# Mutations in a minibinder against a Chlamydiota DUF1858 protein

The target was a DUF1858 domain-containing protein from Chlamydiota.

Target sequence: MDKITEDMTIQEIFLKYPEHKDNLAEVLMNSGLGCVGCAASSFETLKEGLMAHGMSEEDLSKIINDLNSVIQKS

Starting binder: NHRRRRRRRMARTLLRLFRLLIDEEASQDNIRDIVDFMLAMFDYIFAQGIIFTDDEINELYNALDELDRVNDDVPDDLLDRLRDKIDEARRMR

This is the structural model for those sequences.
Amino acid sequence: MDKITEDMTIQEIFLKYPEHKDNLAEVLMNSGLGCVGCAASSFETLKEGLMAHGMSEEDLSKIINDLNSVIQKS
Amino acid sequence: NHRRRRRRRMARTLLRLFRLLIDEEASQDNIRDIVDFMLAMFDYIFAQGIIFTDDEINELYNALDELDRVNDDVPDDLLDRLRDKIDEARRMR
Repeated sequence: MDKITEDMTIQEIFLKYPEHKDNLAEVLMNSGLGCVGCAASSFETLKEGLMAHGMSEEDLSKIINDLNSVIQKS
Repeated sequence: NHRRRRRRRMARTLLRLFRLLIDEEASQDNIRDIVDFMLAMFDYIFAQGIIFTDDEINELYNALDELDRVNDDVPDDLLDRLRDKIDEARRMR
């Protein structure tokens, strides 16, 4: 079963699911992680990016669920 | 240790990107983008002074060798560039 995990980088996510890129980007922007092109964020994991912005583990879980909902829609 | 965890995460990310290329679900256009990101990630790792272990280096060579065997759509020049980066990582030990 394909799923997006907290250990993936934002760029890795876009590379794996290019057909969902616009919808995945929308989820990230709505959650406050709109800097997908930042050099530092390119090589940090999703979890590391959220922790750097002061977000909680609940925020991370919601974002992960939302991202996975996007890729489950074919 | 924060540095050791960071090293392991970066090695695992590179190995997942190799797996993405191996699985043949990568498009020809996406292949170049994936390799370009991997090459940039190696350069970032080198700039951070991160040194992979012997086991991590061996895993990277094995993944490259499997990619070369399995996915004929990856141009030889991209495979050579990836090998050069793994060679550089080994030399930094």

All structures and binding effects described here were inferred by computation, not observed in experiments.

## Step 1: M10F

The M10F change was predicted to be neutral for binding relative to the starting design, which served as the first reference. In the binder's first helix, M10 only grazed target F43, whereas F10 packed against it. The added aromatic contact brought no evident gain, and the mutation was not kept.

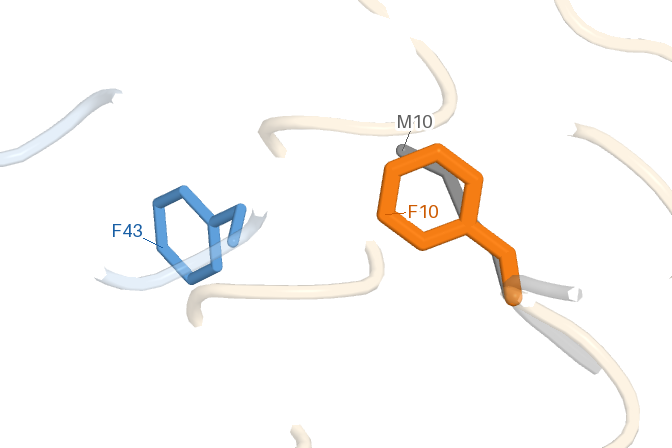
M10F beside target F43, with the old side chain in gray, the new one in orange and target residues in blue. Dashes in these pictures mark polar contacts in a single prediction; the text counts only contacts that most of the models share.

## Step 2: T13A

T13A produced looser predicted binding than the reference and was discarded. T13, also in the first helix, lay in light contact with target D7, T9 and E12, and the alanine variant could not be placed reliably. Threonine's small polar side chain may have suited this polar patch, although such faint contacts explained little.

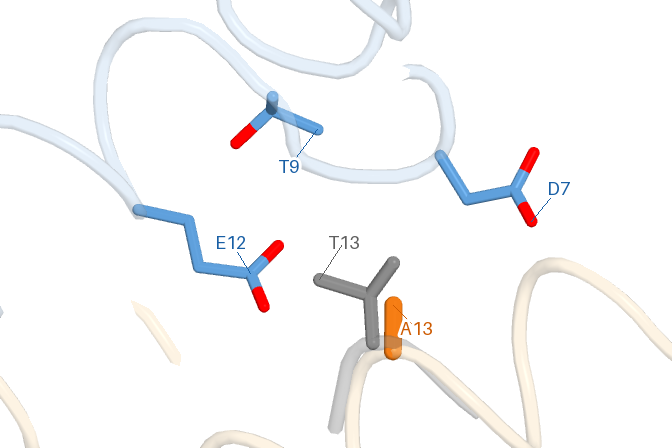
T13A with target D7, T9 and E12.

## Step 3: L20E

For L20E, the computed verdict was much weaker binding. L20, in the first helix, packed against target L15 and K16, while the glutamate variant had no dependable binding pose. A charged group was probably a poor substitute for a nonpolar side chain covering the target's leucine, even with a lysine nearby. L20 was retained.

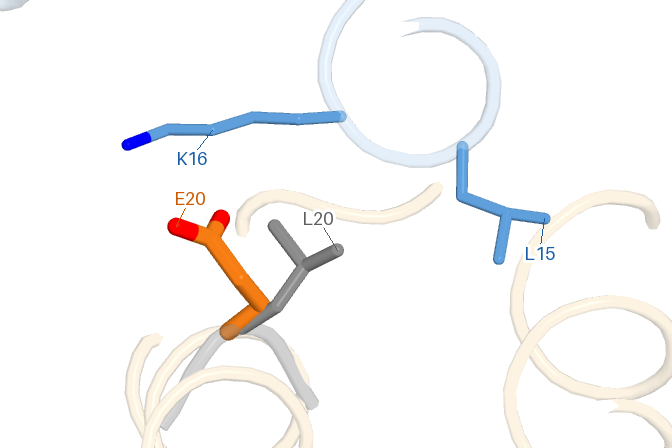
L20E near target L15 and K16, with the variant laid onto the earlier design's pose.

## Step 4: F37I

F37I appeared highly detrimental to predicted binding and was dropped. From the binder's second helix, F37 rested against target Q11, L15, S42 and F43. With isoleucine, the arrangement of the complex became uncertain. Hydrophobicity alone was apparently insufficient, perhaps because a short, branched side chain could not span the surface covered by a flat ring.

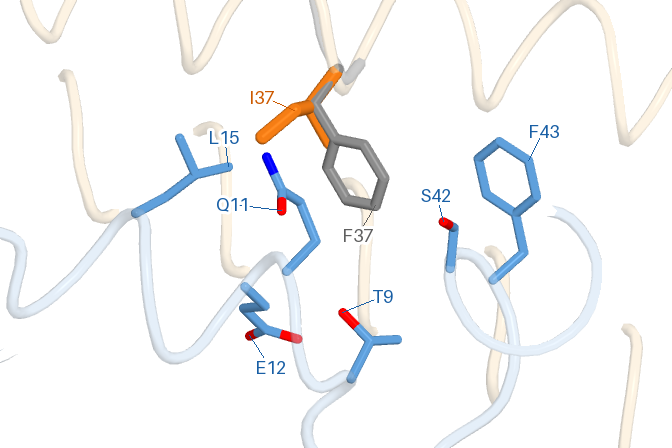
F37I among target T9, Q11, E12, L15, S42 and F43, with the variant laid onto the earlier design's pose.

## Step 5: R16W

The R16W change was predicted to hurt binding severely. R16, in the first helix, formed a salt bridge with target E12 and a hydrogen bond to the backbone of target D7. The tryptophan variant gave no trustworthy pose, plausibly because a bulky, neutral ring could not reproduce this charged, polar attachment. The reference was unchanged.

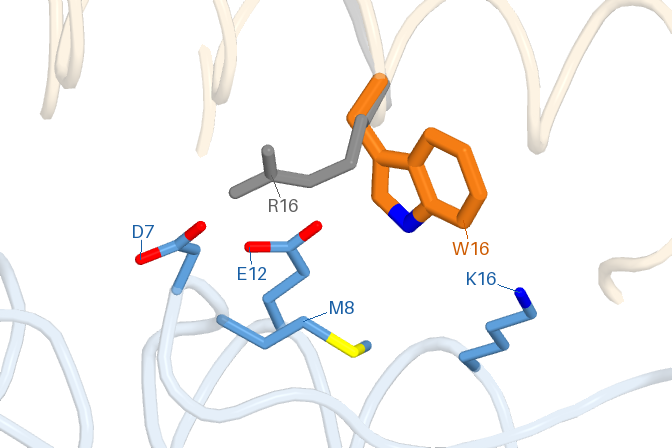
R16W near target D7, M8, E12 and K16, with the variant laid onto the earlier design's pose.

## Step 6: I34L

I34L produced far looser modelled binding than the reference and was set aside. I34, in the second helix, packed on target L15, but the leucine variant was not docked with confidence. The two side chains have the same size and differ in where they branch, suggesting a requirement for a particular shape. The contacts did not establish the cause.

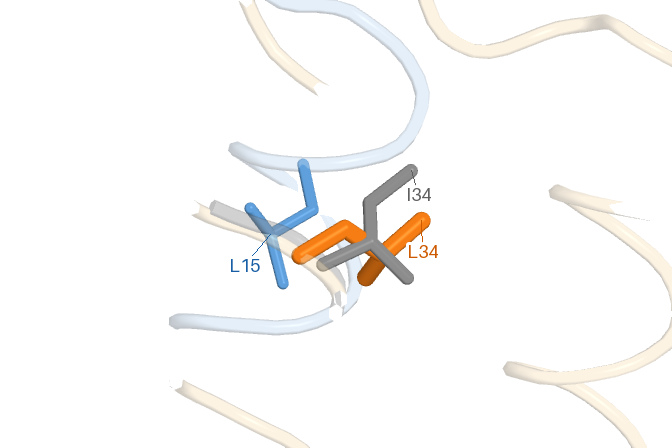
I34L beside target L15, with the variant laid onto the earlier design's pose.

## Step 7: F37D

With F37D, binding was predicted to be greatly weakened. The reference ring packed on target Q11, L15, S42 and F43, whereas aspartate left the pose unresolved. It removed the aromatic surface and introduced a charge that would be costly to bury beside leucine and phenylalanine. Like F37I, it pointed to a need for the ring and was not kept.

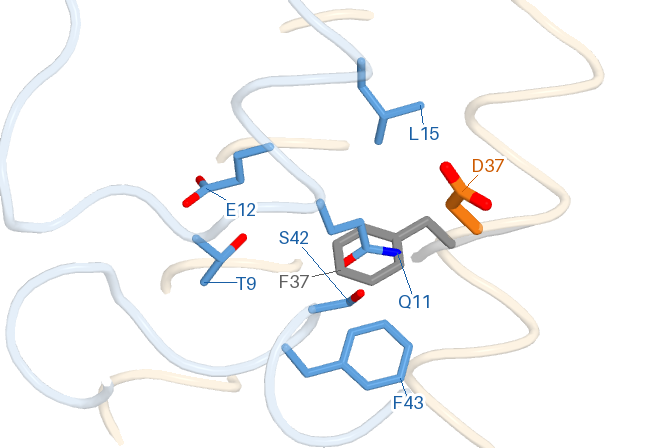
F37D with target T9, Q11, E12, L15, S42 and F43.

## Step 8: D33E

D33E appeared inconsequential for predicted binding. D33, in the second helix, made only glancing contact with target L15, and the longer E33 reached far enough to pack on it. Contact between an acidic side chain and a leucine presumably offered little benefit. The reference kept D33.

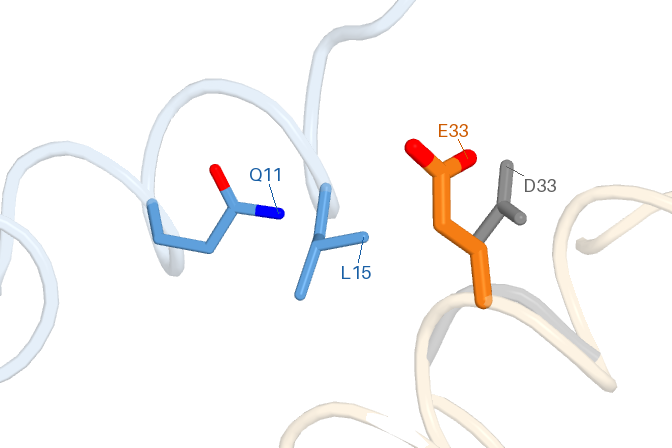
D33E with target Q11 and L15.

## Step 9: M10A

The M10A change hurt predicted binding and was rejected. Although M10 scarcely met target F43, shortening it to alanine left no reliable pose. Together with the neutral M10F result, this suggested that the position needed some nonpolar bulk, either to border F43 or to support the binder's own fold.

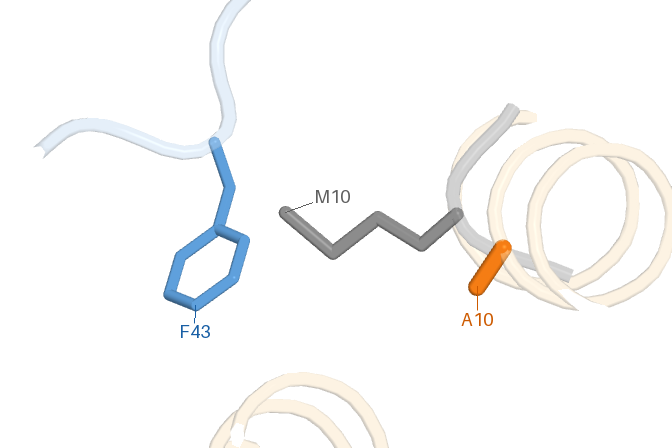
M10A beside target F43.

## Step 10: Y44F

Y44F produced predicted binding about equal to that of the reference. At this position in the second helix, tyrosine and phenylalanine both packed against target F43. The shared ring therefore seemed to supply the contact, with the hydroxyl adding little. Y44 remained in place.

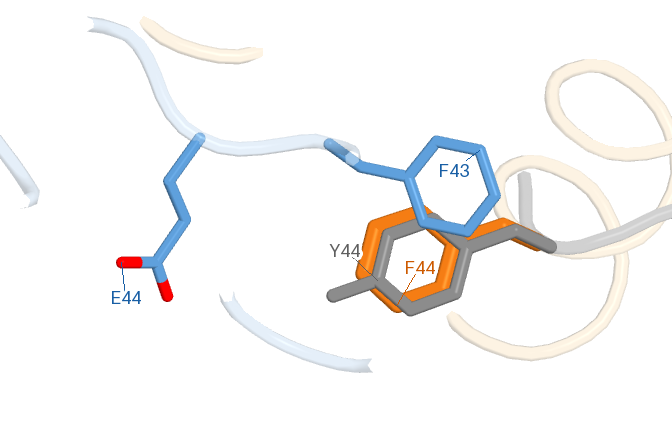
Y44F with target F43 and E44.

## Step 11: A26R

For A26R, the computed verdict was greatly improved binding. A26, in the loop between the binder's first and second helices, had no persistent contact with the target. R26 formed hydrogen bonds to the backbone of target L15 and K16. Arginine's length and hydrogen-bond donors probably let it reach exposed carbonyl oxygens near the end of that target helix, adding an anchor. This variant became the reference.

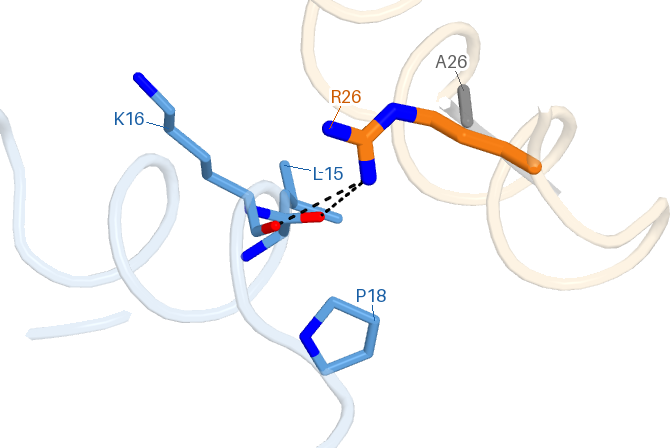
A26R with target L15, K16 and P18.

## Step 12: R16K

R16K appeared strongly detrimental to modelled binding. Lysine preserved the salt bridge with target E12 but lost arginine's hydrogen bond to the target D7 backbone. Binder R26 also lost its bond to the backbone of target K16. Positive charge alone thus seemed inadequate, and arginine's broad guanidinium group was probably needed to engage D7 and E12 together. The mutation was discarded.

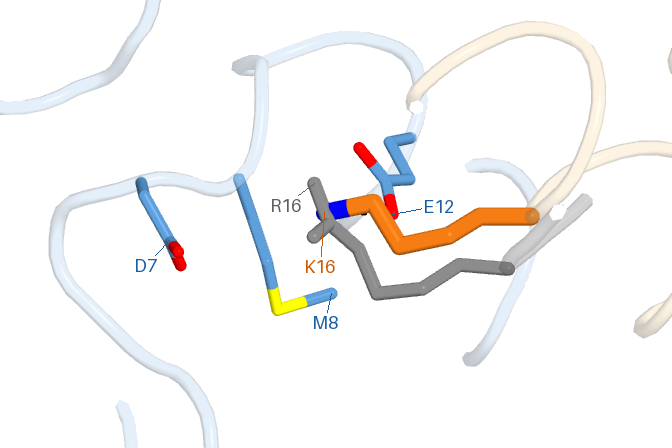
R16K with target D7, M8 and E12.

## Step 13: F37Y

The F37Y change was predicted to help binding. Tyrosine retained the packing that phenylalanine made on target Q11, L15 and F43, and added hydrogen bonds to target T9 and the backbone of target S42. Unlike isoleucine or aspartate, it kept the ring, while its hydroxyl apparently found polar partners at the edge of the patch. The variant, carrying A26R and F37Y, became the reference.

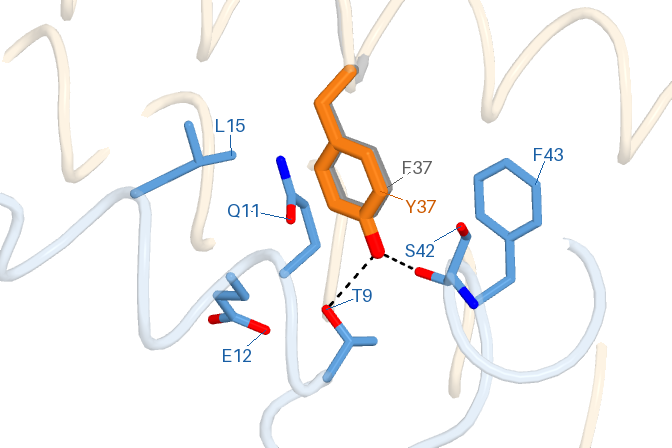
F37Y with target T9, Q11, E12, L15, S42 and F43.

## Step 14: R16Y

R16Y produced much looser predicted binding than the reference and was not adopted. Tyrosine still packed on target E12 and made a new hydrogen bond to target K16, but the E12 salt bridge and the D7 backbone bond were gone. Binder L20 also stopped packing on target L15. As with tryptophan and lysine, the likely problem was that the replacement could not supply arginine's full set of interactions.

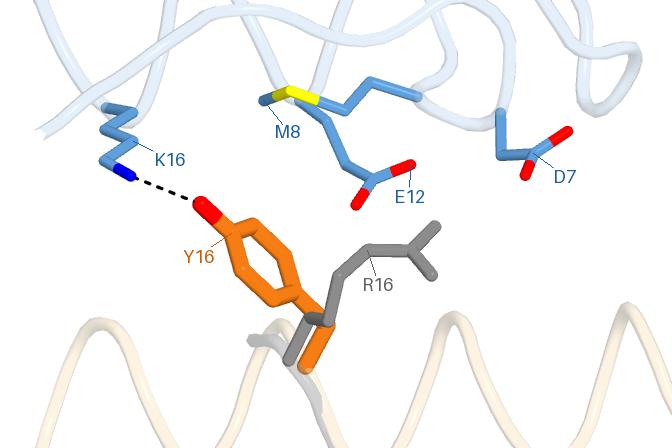
R16Y with target D7, M8, E12 and K16.

## Step 15: L20E

When L20E was tested on the current reference, predicted binding was weakened. This time a pose was resolved, in which E20 packed on target K16 and formed a salt bridge with it. However, leucine's contact with target L15 was lost, as was the packing of binder R16 on target E12. The new ion pair apparently did not compensate for the lost packing, and L20 was again retained.

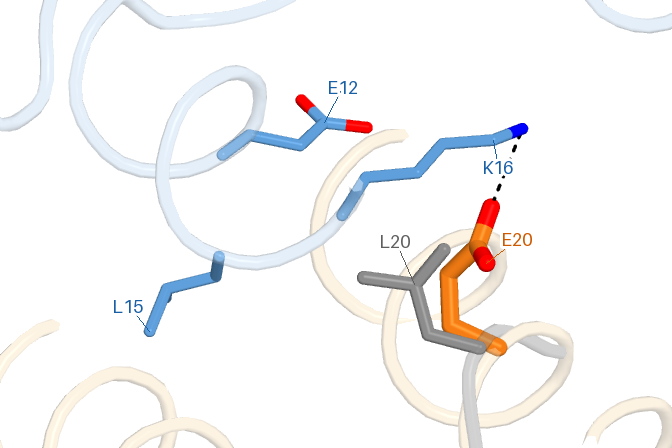
L20E with target E12, L15 and K16.

## Step 16: R9K

R9K appeared to matter little for predicted binding. In the first helix, R9 packed on target T45 and formed a salt bridge with target E48. Lysine kept the salt bridge without the T45 contact, while binder R26 gained packing on target K16. In contrast to binder position 16, this site seemed content with either positive side chain. The reference was unchanged.

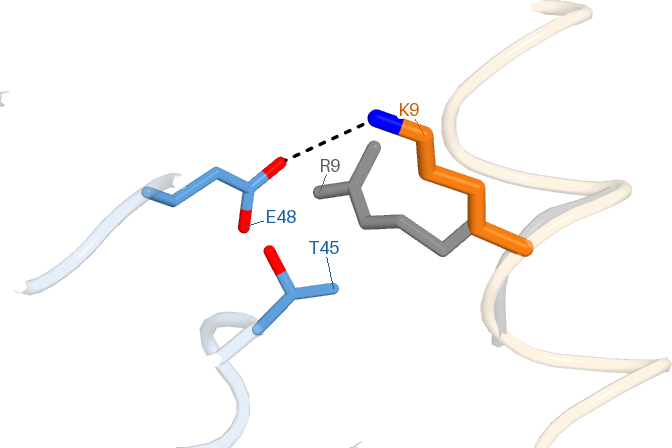
R9K with target T45 and E48.

## Step 17: R26D

The R26D change was predicted to hurt binding and was dropped. Aspartate made no lasting target contact, so the loop's hydrogen bonds to the backbone of target L15 and K16 disappeared. Binder N30 also lost its bond to the target L15 backbone. A short carboxylate, unable to donate hydrogen bonds, was probably ill suited to a site presenting carbonyl oxygens.

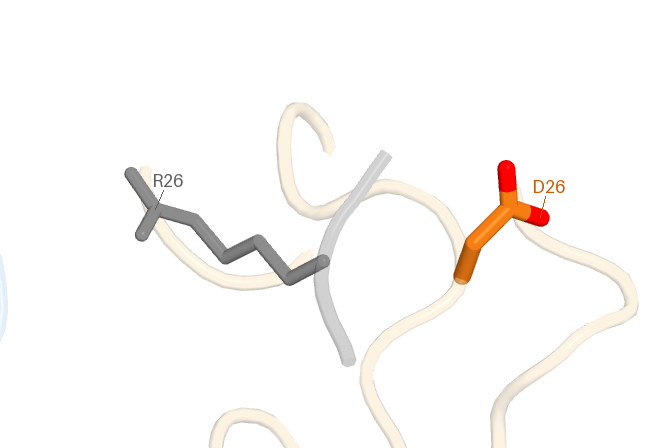
R26D, with the old binder laid onto the new pose and no target residue close enough to be drawn.

## Step 18: R26E

R26E produced looser computed binding than the reference and was not kept. Despite being longer than aspartate, glutamate held no steady contact in place of arginine's bonds to the target L15 and K16 backbone. Binder R16 and L17 also ceased to pack on target E12. The results for alanine and both acids suggested that this position needed hydrogen-bond donors as well as reach.

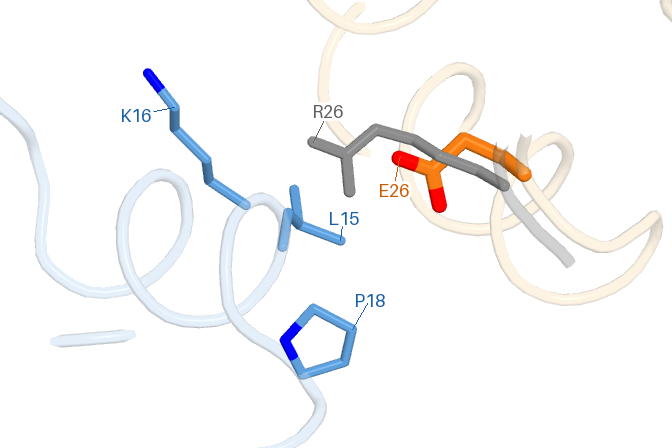
R26E with target L15, K16 and P18.

## The final design and what the target favored

The best design carried A26R and F37Y. It had a confidently modelled interface and was predicted to bind far better than the starting binder.

Final sequence: NHRRRRRRRMARTLLRLFRLLIDEERSQDNIRDIVDYMLAMFDYIFAQGIIFTDDEINELYNALDELDRVNDDVPDDLLDRLRDKIDEARRMR

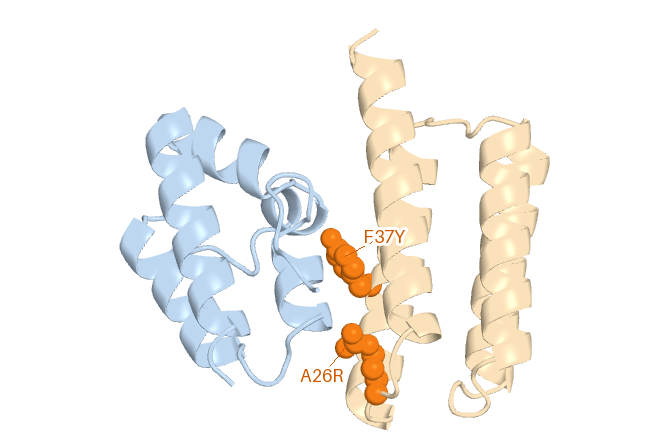
The final complex, with the target in pale blue, the binder in pale orange and the side chains that differ from the start as orange spheres.

The predictions favored close nonpolar packing around target L15 and F43. Binder position 37 contacted both and called for an aromatic ring, preferably tyrosine, which also bonded to target T9 and S42. Binder L20 and I34 covered L15, while A40, M41 and an aromatic residue at position 44 lay against F43. The binder also did best with methionine or phenylalanine at position 10, and with threonine over alanine at position 13.

The favored polar anchors were arginines. Binder R16 linked target E12 and the D7 backbone, and R26 held the backbone of target L15 and K16, with binder N30 also bonding to L15. At binder position 9, either arginine or lysine paired with target E48. Binder E24 remained near the like-charged target D2, but no mutation tested whether this mattered.

The predictions argued against acidic residues at binder positions 20, 26 and 37, alanine at 10 or 13, and lysine or aromatic replacements for R16. They also disfavored I34L and F37I, despite the preserved hydrophobicity. Extra packing alone, as with M10F and D33E, brought no predicted benefit, and the predicted gains came from mutations that added hydrogen bonds, notably to the target backbone, while keeping the central packing.